# Side-chain changes in a nanobody designed against a DUF5063 protein

The target was a DUF5063 domain-containing protein from unclassified Bacteroidota.

Target sequence: MENEQITQSKNVIDFFALVSEFCIYTNEVGNYSLNHILNFYQRILPMIYIKATFLPELNQEDVFAQTFMSDENFEEIMNEIRKKTNDVDFYYALENTLENEPGMVYSFAYDVALIYRYSKDFLNLFQQNLTTSKLSAIEYAKSTFISNWGKVLLRLQRNIHDNLYRTNLN

Starting nanobody, numbered sequentially along the chain: QVQLVESGGGLVQAGGSLRLSCAASGFTFRLALMAWYRQAPGKEREWVAAIDSSGSTTKYADSVKGRFTISRDNAKNTVYLQMNSLKPEDTAVYYCYVYWENDYWGQGTQVTVSA

The two are predicted to dock like this:
Amino acid sequence: MENEQITQSKNVIDFFALVSEFCIYTNEVGNYSLNHILNFYQRILPMIYIKATFLPELNQEDVFAQTFMSDENFEEIMNEIRKKTNDVDFYYALENTLENEPGMVYSFAYDVALIYRYSKDFLNLFQQNLTTSKLSAIEYAKSTFISNWGKVLLRLQRNIHDNLYRTNLN
Amino acid sequence: QVQLVESGGGLVQAGGSLRLSCAASGFTFRLALMAWYRQAPGKEREWVAAIDSSGSTTKYADSVKGRFTISRDNAKNTVYLQMNSLKPEDTAVYYCYVYWENDYWGQGTQVTVSA
């Protein structure tokens, strides 16, 4: 298929819009209560996951390793989220469901900040005024979805579900 | 390249103390969750303690709470596990762990607590 048709396809545009909304919200996360944050993420993260499954695997050279998002910005986002999660920030999950492995301890705030960084790096590359940059962004998003943030999103989603829908333990 | 190197293990009598260290490199240490895990012979690896990036929040497994203290020094890229009131049940290989986009483990350091 023609490269411009790929970058303008409905699935790619929908993925871009969802990721943009997630980043805008997360950049202002300090303005919201934990409950508001959990409700927003429970809705937007599954939509991002679904659209990521439709992204094409492109044969783009050079899925770059450098990030556009600075460590300082990562830290700011992580710390704002941690202020909200406080004593429930650490959570337990399985890293691998295909092997008999023990569960691992993760940080909610870190994992959200990680998805935010992948999202910002995609957006910065996709919003450049070059078709080759947009194709590289799509390959970056898809390859890192497969190798990393797809599973991070799913364990976060399970933790969000448990926090929102567990019976209250006083 | 992420590297974690544990040290400070050894043989100690029950009731004694040890301090484990983990020197880290190859990632932005001040942003990372750090943890200690252990694996006793014939058992699965289990979580022991975790510390957030700033060092302000810690969490412990019930079996070590009150006896072990995790800490970090972001200037030295080092995480510590102070182990007090050691019991024979604490005998294990202790692993430093970092979550930095993926899971990374050190080689481990042996701790043996004799009766």

All structures and binding effects described here were predicted by computer rather than measured in a laboratory.

## 1. Y99->N

The CDR3 change Y99->N left predicted binding about the same as in the starting design. The tyrosine had rested against target Y106, Y110, L114 and R155 and hydrogen-bonded to R155, whereas the smaller asparagine retained only the Y106 contact. Despite its reach, the ring apparently contributed little net benefit. The starting design remained the current lead.

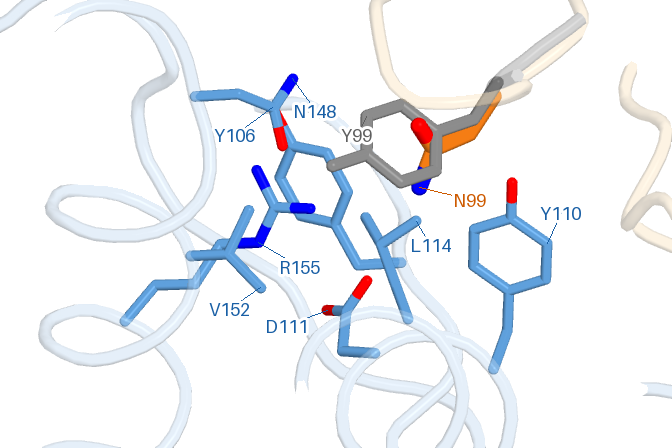
Y99->N, with the old side chain in gray, the new one in orange, and target residues including Y106, Y110, L114 and R155 in blue. Throughout, dashed lines are the polar contacts of just the one model drawn; the discussion ignores those that don't recur across predictions.

## 2. T58->R/E101->G

The mutant T58->R/E101->G was a much poorer predicted binder and was discarded. CDR2 position 58 only grazed target F90 with either residue. In CDR3, glycine preserved the backbone hydrogen bonds to target Y110 and N148, but lost the glutamate's salt bridge to R117, hydrogen bond to Y118 and packing against L114. Removing that well-matched acid was the likelier cause, although neither change was tested alone.

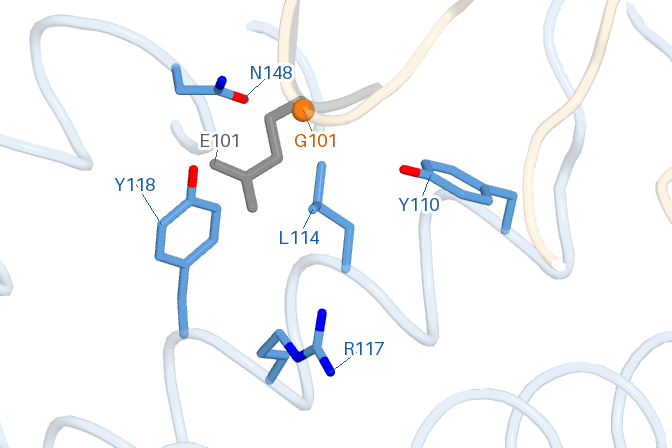
E101->G beside target Y110, L114, R117, Y118 and N148.

## 3. I51->V/W100->N

With I51->V/W100->N, predicted binding was stronger, and this mutant became the current lead. CDR2 position 51 stayed at the margin of target F90. In CDR3, the tryptophan's packing against target Y110 gave way to a hydrogen bond from asparagine. Neighboring binder Y99 exchanged its packing on target L114 and R155 for packing and a hydrogen bond with D111. A compact polar residue may have let the loop settle more favorably, but the gain belonged to the pair.

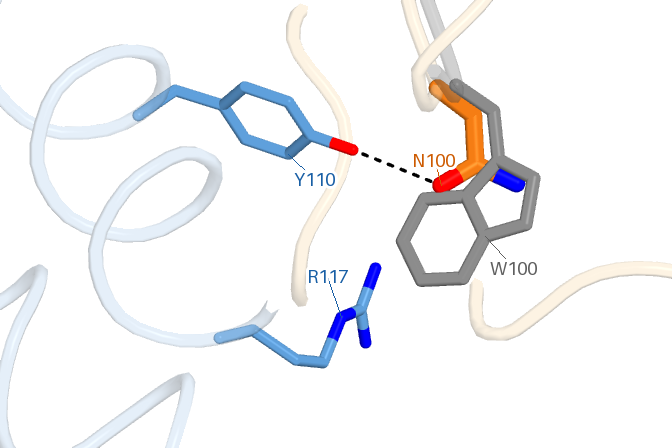
W100->N beside target Y110 and R117.

## 4. A32->P/V51->I

Predicted binding was much weaker for A32->P/V51->I, so neither change was kept. CDR1 position 32 had no consistent target contact before or after, and position 51 still only brushed target F90. The losses appeared nearby: binder T28, L33 and D52 stopped packing against target D71, S107 and F90, respectively. Proline restricts backbone geometry and may have distorted CDR1, though the return to isoleucine could also have contributed.

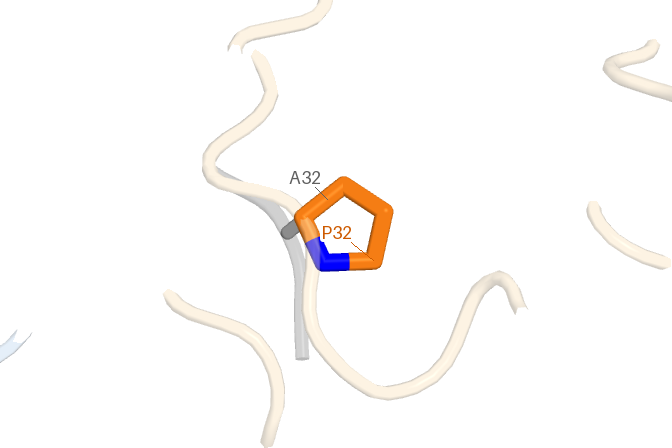
A32->P, with no target residue close enough to be drawn.

## 5. L31->A

The single change L31->A produced a much poorer predicted binder and was rejected. This CDR1 leucine had nestled against D71, F74 and E75 on a target helix. With alanine, the complex could not be modelled reliably, so the new contacts were unknown. A methyl group probably could not replace the leucine's hydrophobic cover over the target's aromatic ring and adjacent side-chain carbons.

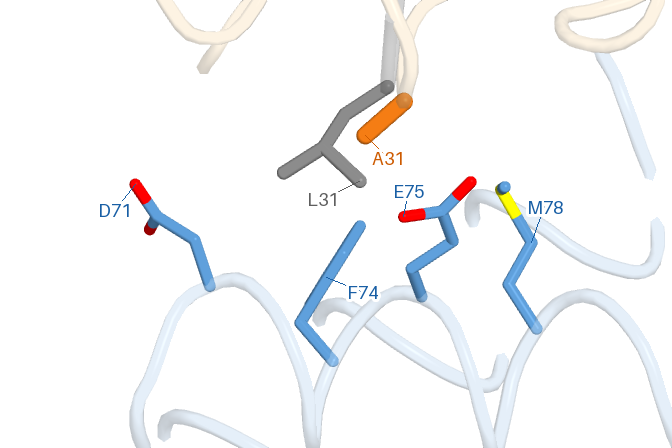
L31->A beside target D71, F74, E75 and M78.

## 6. R30->I/T58->S

Combining R30->I/T58->S made predicted binding much weaker, and the current lead stood. The CDR1 arginine had formed salt bridges with target E72 and E75, while isoleucine made only glancing contact with E75. Position 58 remained peripheral to target F90. Losing a positive charge beside an acidic helix was the most plausible explanation, although the serine's effect was not isolated.

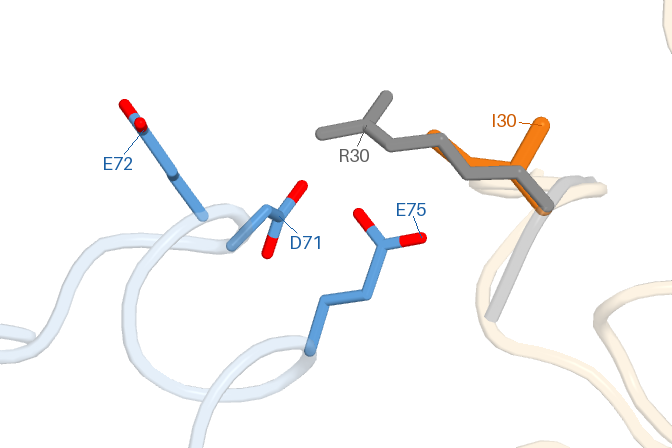
R30->I beside target D71, E72 and E75.

## 7. D52->Y

The CDR2 mutant D52->Y was a poorer predicted binder and was set aside. Tyrosine maintained the aspartate's packing against target R82 and F90 and also reached S107, but could not form its salt bridge to R82. That target arginine also lost its hydrogen bond to binder S53 and gained one to binder T57. The rearrangement suggested that the bulky ring disturbed the loop's fit around the arginine.

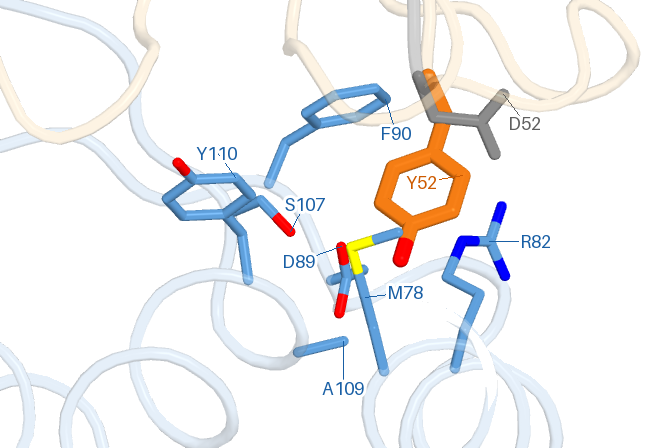
D52->Y among target residues including R82, F90 and S107.

## 8. S53->T

Predicted binding also weakened with S53->T, which was not retained. Threonine kept the CDR2 serine's hydrogen bond to target R82 and added packing against M78. However, binder T28 lost its hold on target D71, and binder D52 no longer packed against F90. The extra methyl group may have shifted the nanobody enough to cost more elsewhere than it gained locally.

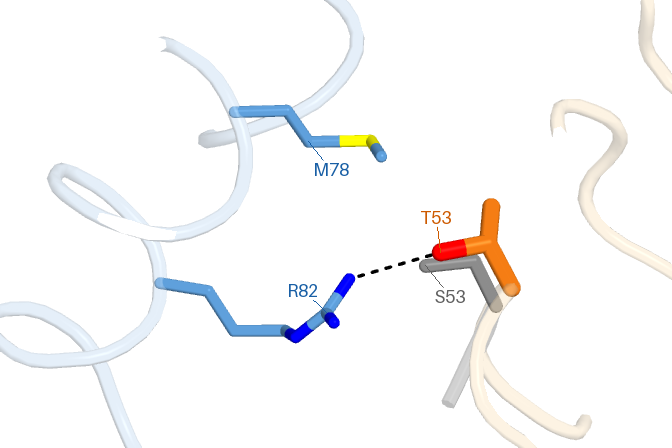
S53->T beside target M78 and R82.

## 9. T57->I/D103->N

The mutant T57->I/D103->N was a better predicted binder and became the current lead. In CDR2, threonine had packed only against target F90, while the more hydrophobic isoleucine also reached R82 and N86. In CDR3, aspartate had placed a negative charge close to target E95, and neutral asparagine replaced that likely repulsion with a hydrogen bond. Both changes made chemical sense, but their contributions could not be separated.

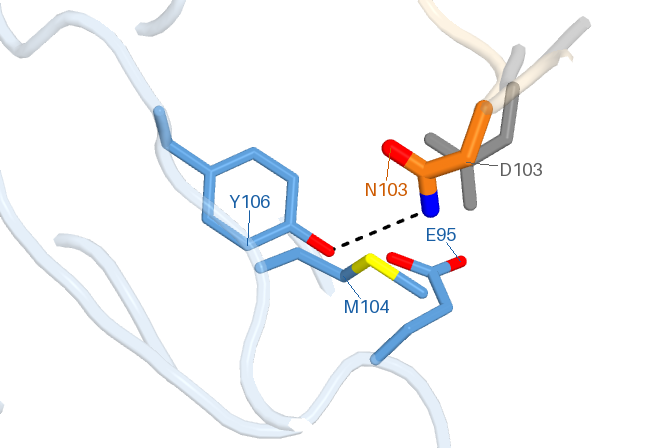
D103->N beside target E95, M104 and Y106.

## 10. A50->R

Introducing A50->R made predicted binding much weaker, leaving the current lead in place. Both residues at this CDR2 position packed against target F90 and V105. With arginine, however, binder W47 lost contact with target Y92, and binder K59 with F90. A long, charged side chain probably crowded this hydrophobic patch and was costly to shield from water.

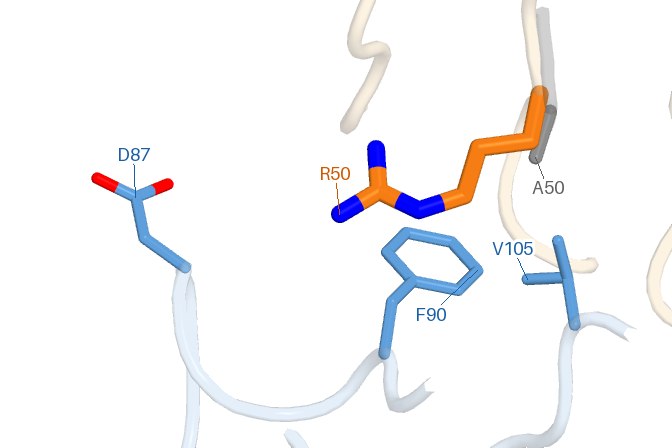
A50->R beside target D87, F90 and V105.

## 11. L31->I/Y99->W

The pair L31->I/Y99->W gave a poorer predicted binder and was dropped. In CDR1, isoleucine kept contact with target F74 and E75 but traded D71 for M78. In CDR3, tryptophan extended the packing to target V152 and R155 while losing the tyrosine's hydrogen bond to R155. Either the altered branching or the larger ring could have impaired the fit, and the contacts did not reveal which.

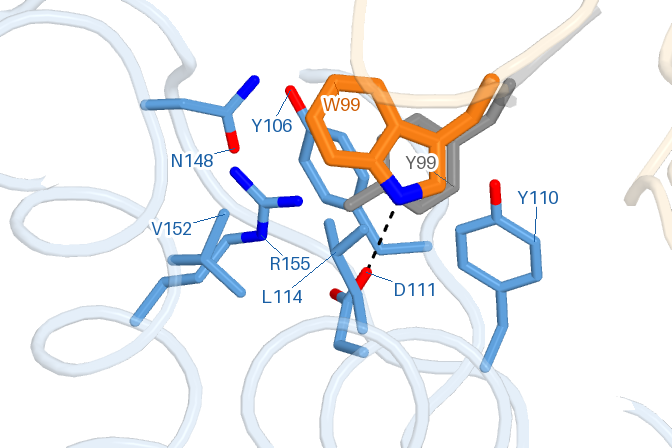
Y99->W among target residues including Y106, Y110, D111, V152 and R155.

## 12. Y97->N

Predicted binding was stronger with Y97->N, and this mutant became the current lead. The CDR3 tyrosine had packed against target M104 and V105 and hydrogen-bonded to the V105 backbone, whereas asparagine only skimmed M104. Meanwhile, framework Y37 regained its packing on target M104, and hydrogen bonds returned between binder N100 and target Y110 and between the binder E101 backbone and target N148. Removing the ring may have allowed its neighbors to fit better, although the contacts did not fully explain the gain.

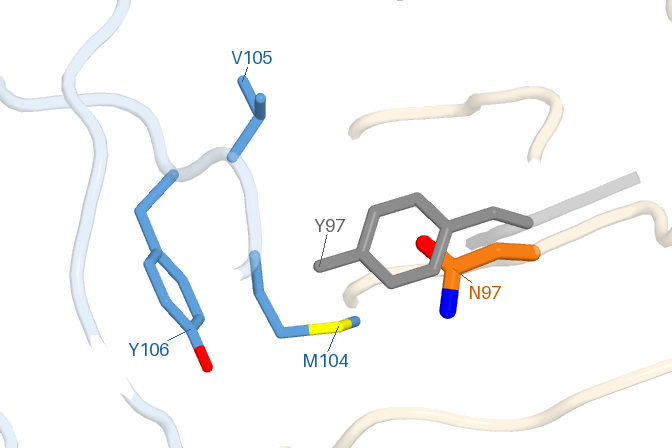
Y97->N beside target M104, V105 and Y106.

## 13. N97->D

The follow-up N97->D weakened predicted binding, so asparagine stayed. Both residues lay at the edge of contact with target M104, and the contacts offered no explanation. Because the side chains are nearly identical in size, the added negative charge was the likely liability, perhaps through poor solvation beside the methionine.

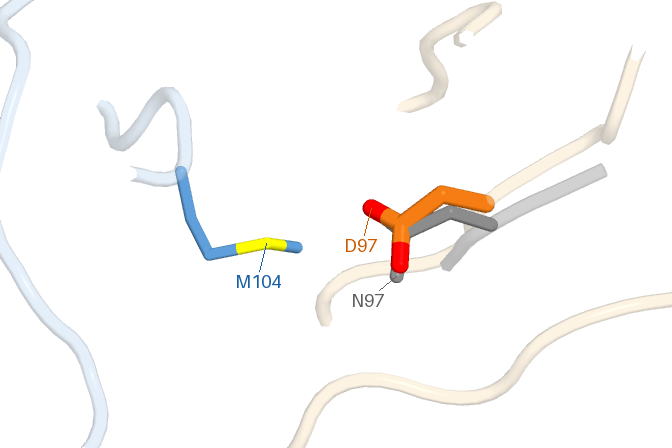
N97->D beside target M104.

## 14. D52->S

With D52->S, predicted binding was essentially unchanged, and the current lead was retained. Serine still packed against target R82 but gave up the salt bridge and the F90 contact. Binder S54 gained a hydrogen bond to that arginine, possibly compensating. The salt bridge thus appeared dispensable, suggesting that bulk rather than lost charge had been the main problem with tyrosine here.

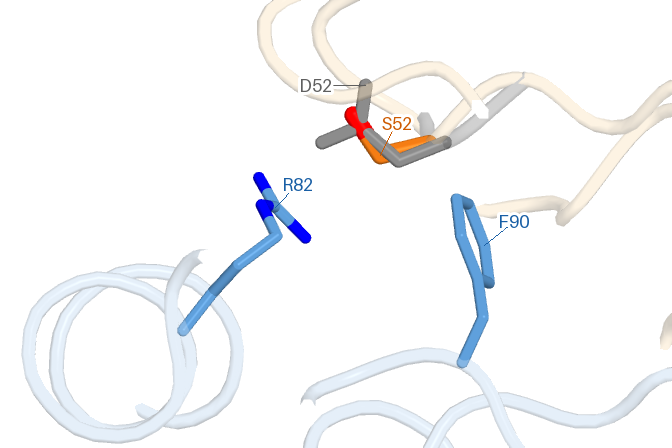
D52->S beside target R82 and F90.

## 15. A50->V/D52->A

The CDR2 mutant A50->V/D52->A was a comparable predicted binder and was not carried forward. Valine packed against target F90 and V105, where the current lead's alanine reached only F90. Alanine at position 52 kept the packing against target R82 and F90 without the salt bridge. Small, uncharged residues seemed acceptable at both positions, though opposing effects could have cancelled.

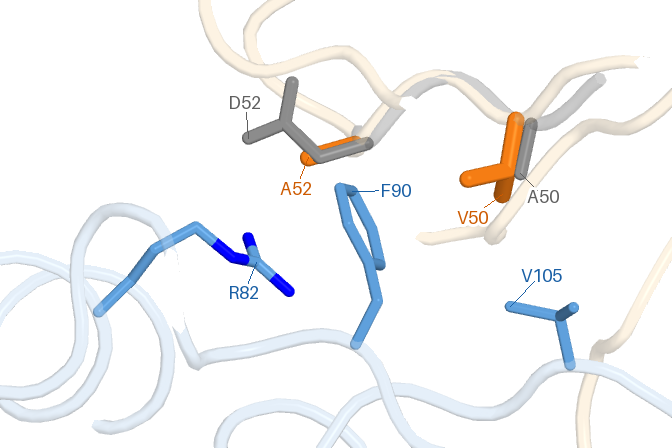
A50->V/D52->A beside target R82, F90 and V105.

## 16. L33->P/I57->T

Predicted binding stayed about the same with L33->P/I57->T, and the current lead was kept. In CDR1, the leucine's packing against target F90 and Y106 gave way to proline contacts with S107 and Y110. Restoring threonine in CDR2 removed contacts with target R82 and N86. Neither leucine nor isoleucine appeared essential, unless the proline's new fit offset a loss at position 57.

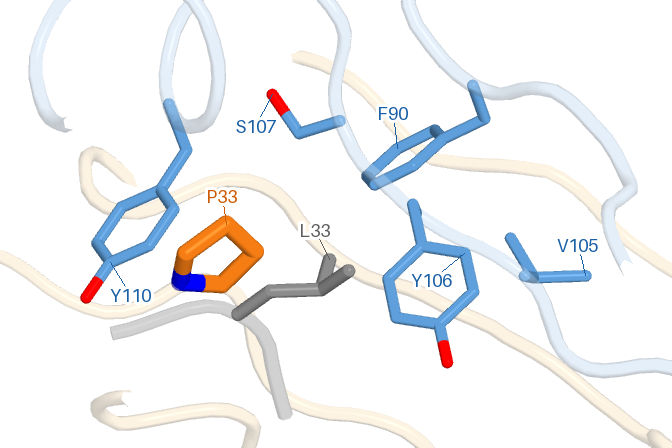
L33->P beside target F90, V105, Y106, S107 and Y110.

## The final design and the target's preferences

The best design was the one from trial 12, carrying I51->V/T57->I/Y97->N/W100->N/D103->N. It was a much better predicted binder than the starting nanobody, with a confidently modelled interface.

Final sequence: QVQLVESGGGLVQAGGSLRLSCAASGFTFRLALMAWYRQAPGKEREWVAAVDSSGSITKYADSVKGRFTISRDNAKNTVYLQMNSLKPEDTAVYYCNVYNENNYWGQGTQVTVSA

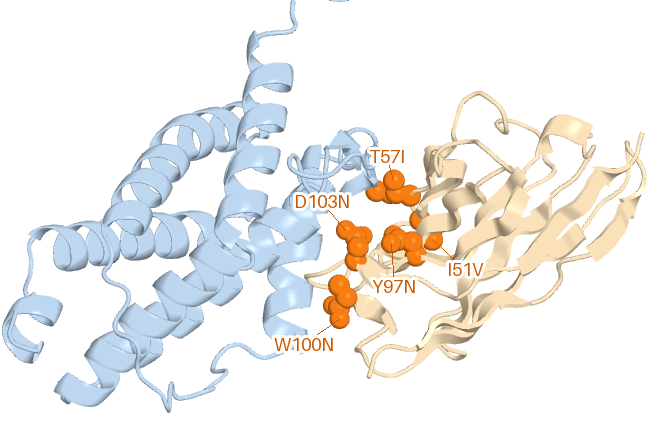
The final complex, with the target in pale blue, the binder in pale orange and the side chains that differ from the start as orange spheres.

Against the target helix bearing D71 to E75, the predictions favored leucine at binder position 31, the clearest anchor, with a positively charged arginine at 30. In CDR3, they favored glutamate at 101 facing target R117 and Y118. The evidence for binder R30 and E101 came from paired changes.

Around target R82 and F90, the predictions favored a small nonpolar residue at binder position 50, a compact one at 52 and serine at 53. Isoleucine at 57 fitted but appeared replaceable. Framework Y37, W47 and W105 covered target Y92, M104 and V105, although they were never varied.

Elsewhere in CDR3, the predictions favored small, neutral polar side chains: asparagine at 97 and, within paired changes, at 100 and 103. Position 99 accepted tyrosine or asparagine. The changes to avoid were alanine at 31, arginine at 50, tyrosine at 52, threonine at 53 and aspartate at 97, and probably also proline at 32 and an acid near target E95. Overall, the predictions favored matched charge and an uncrowded fit over larger side chains that simply touched more of the target.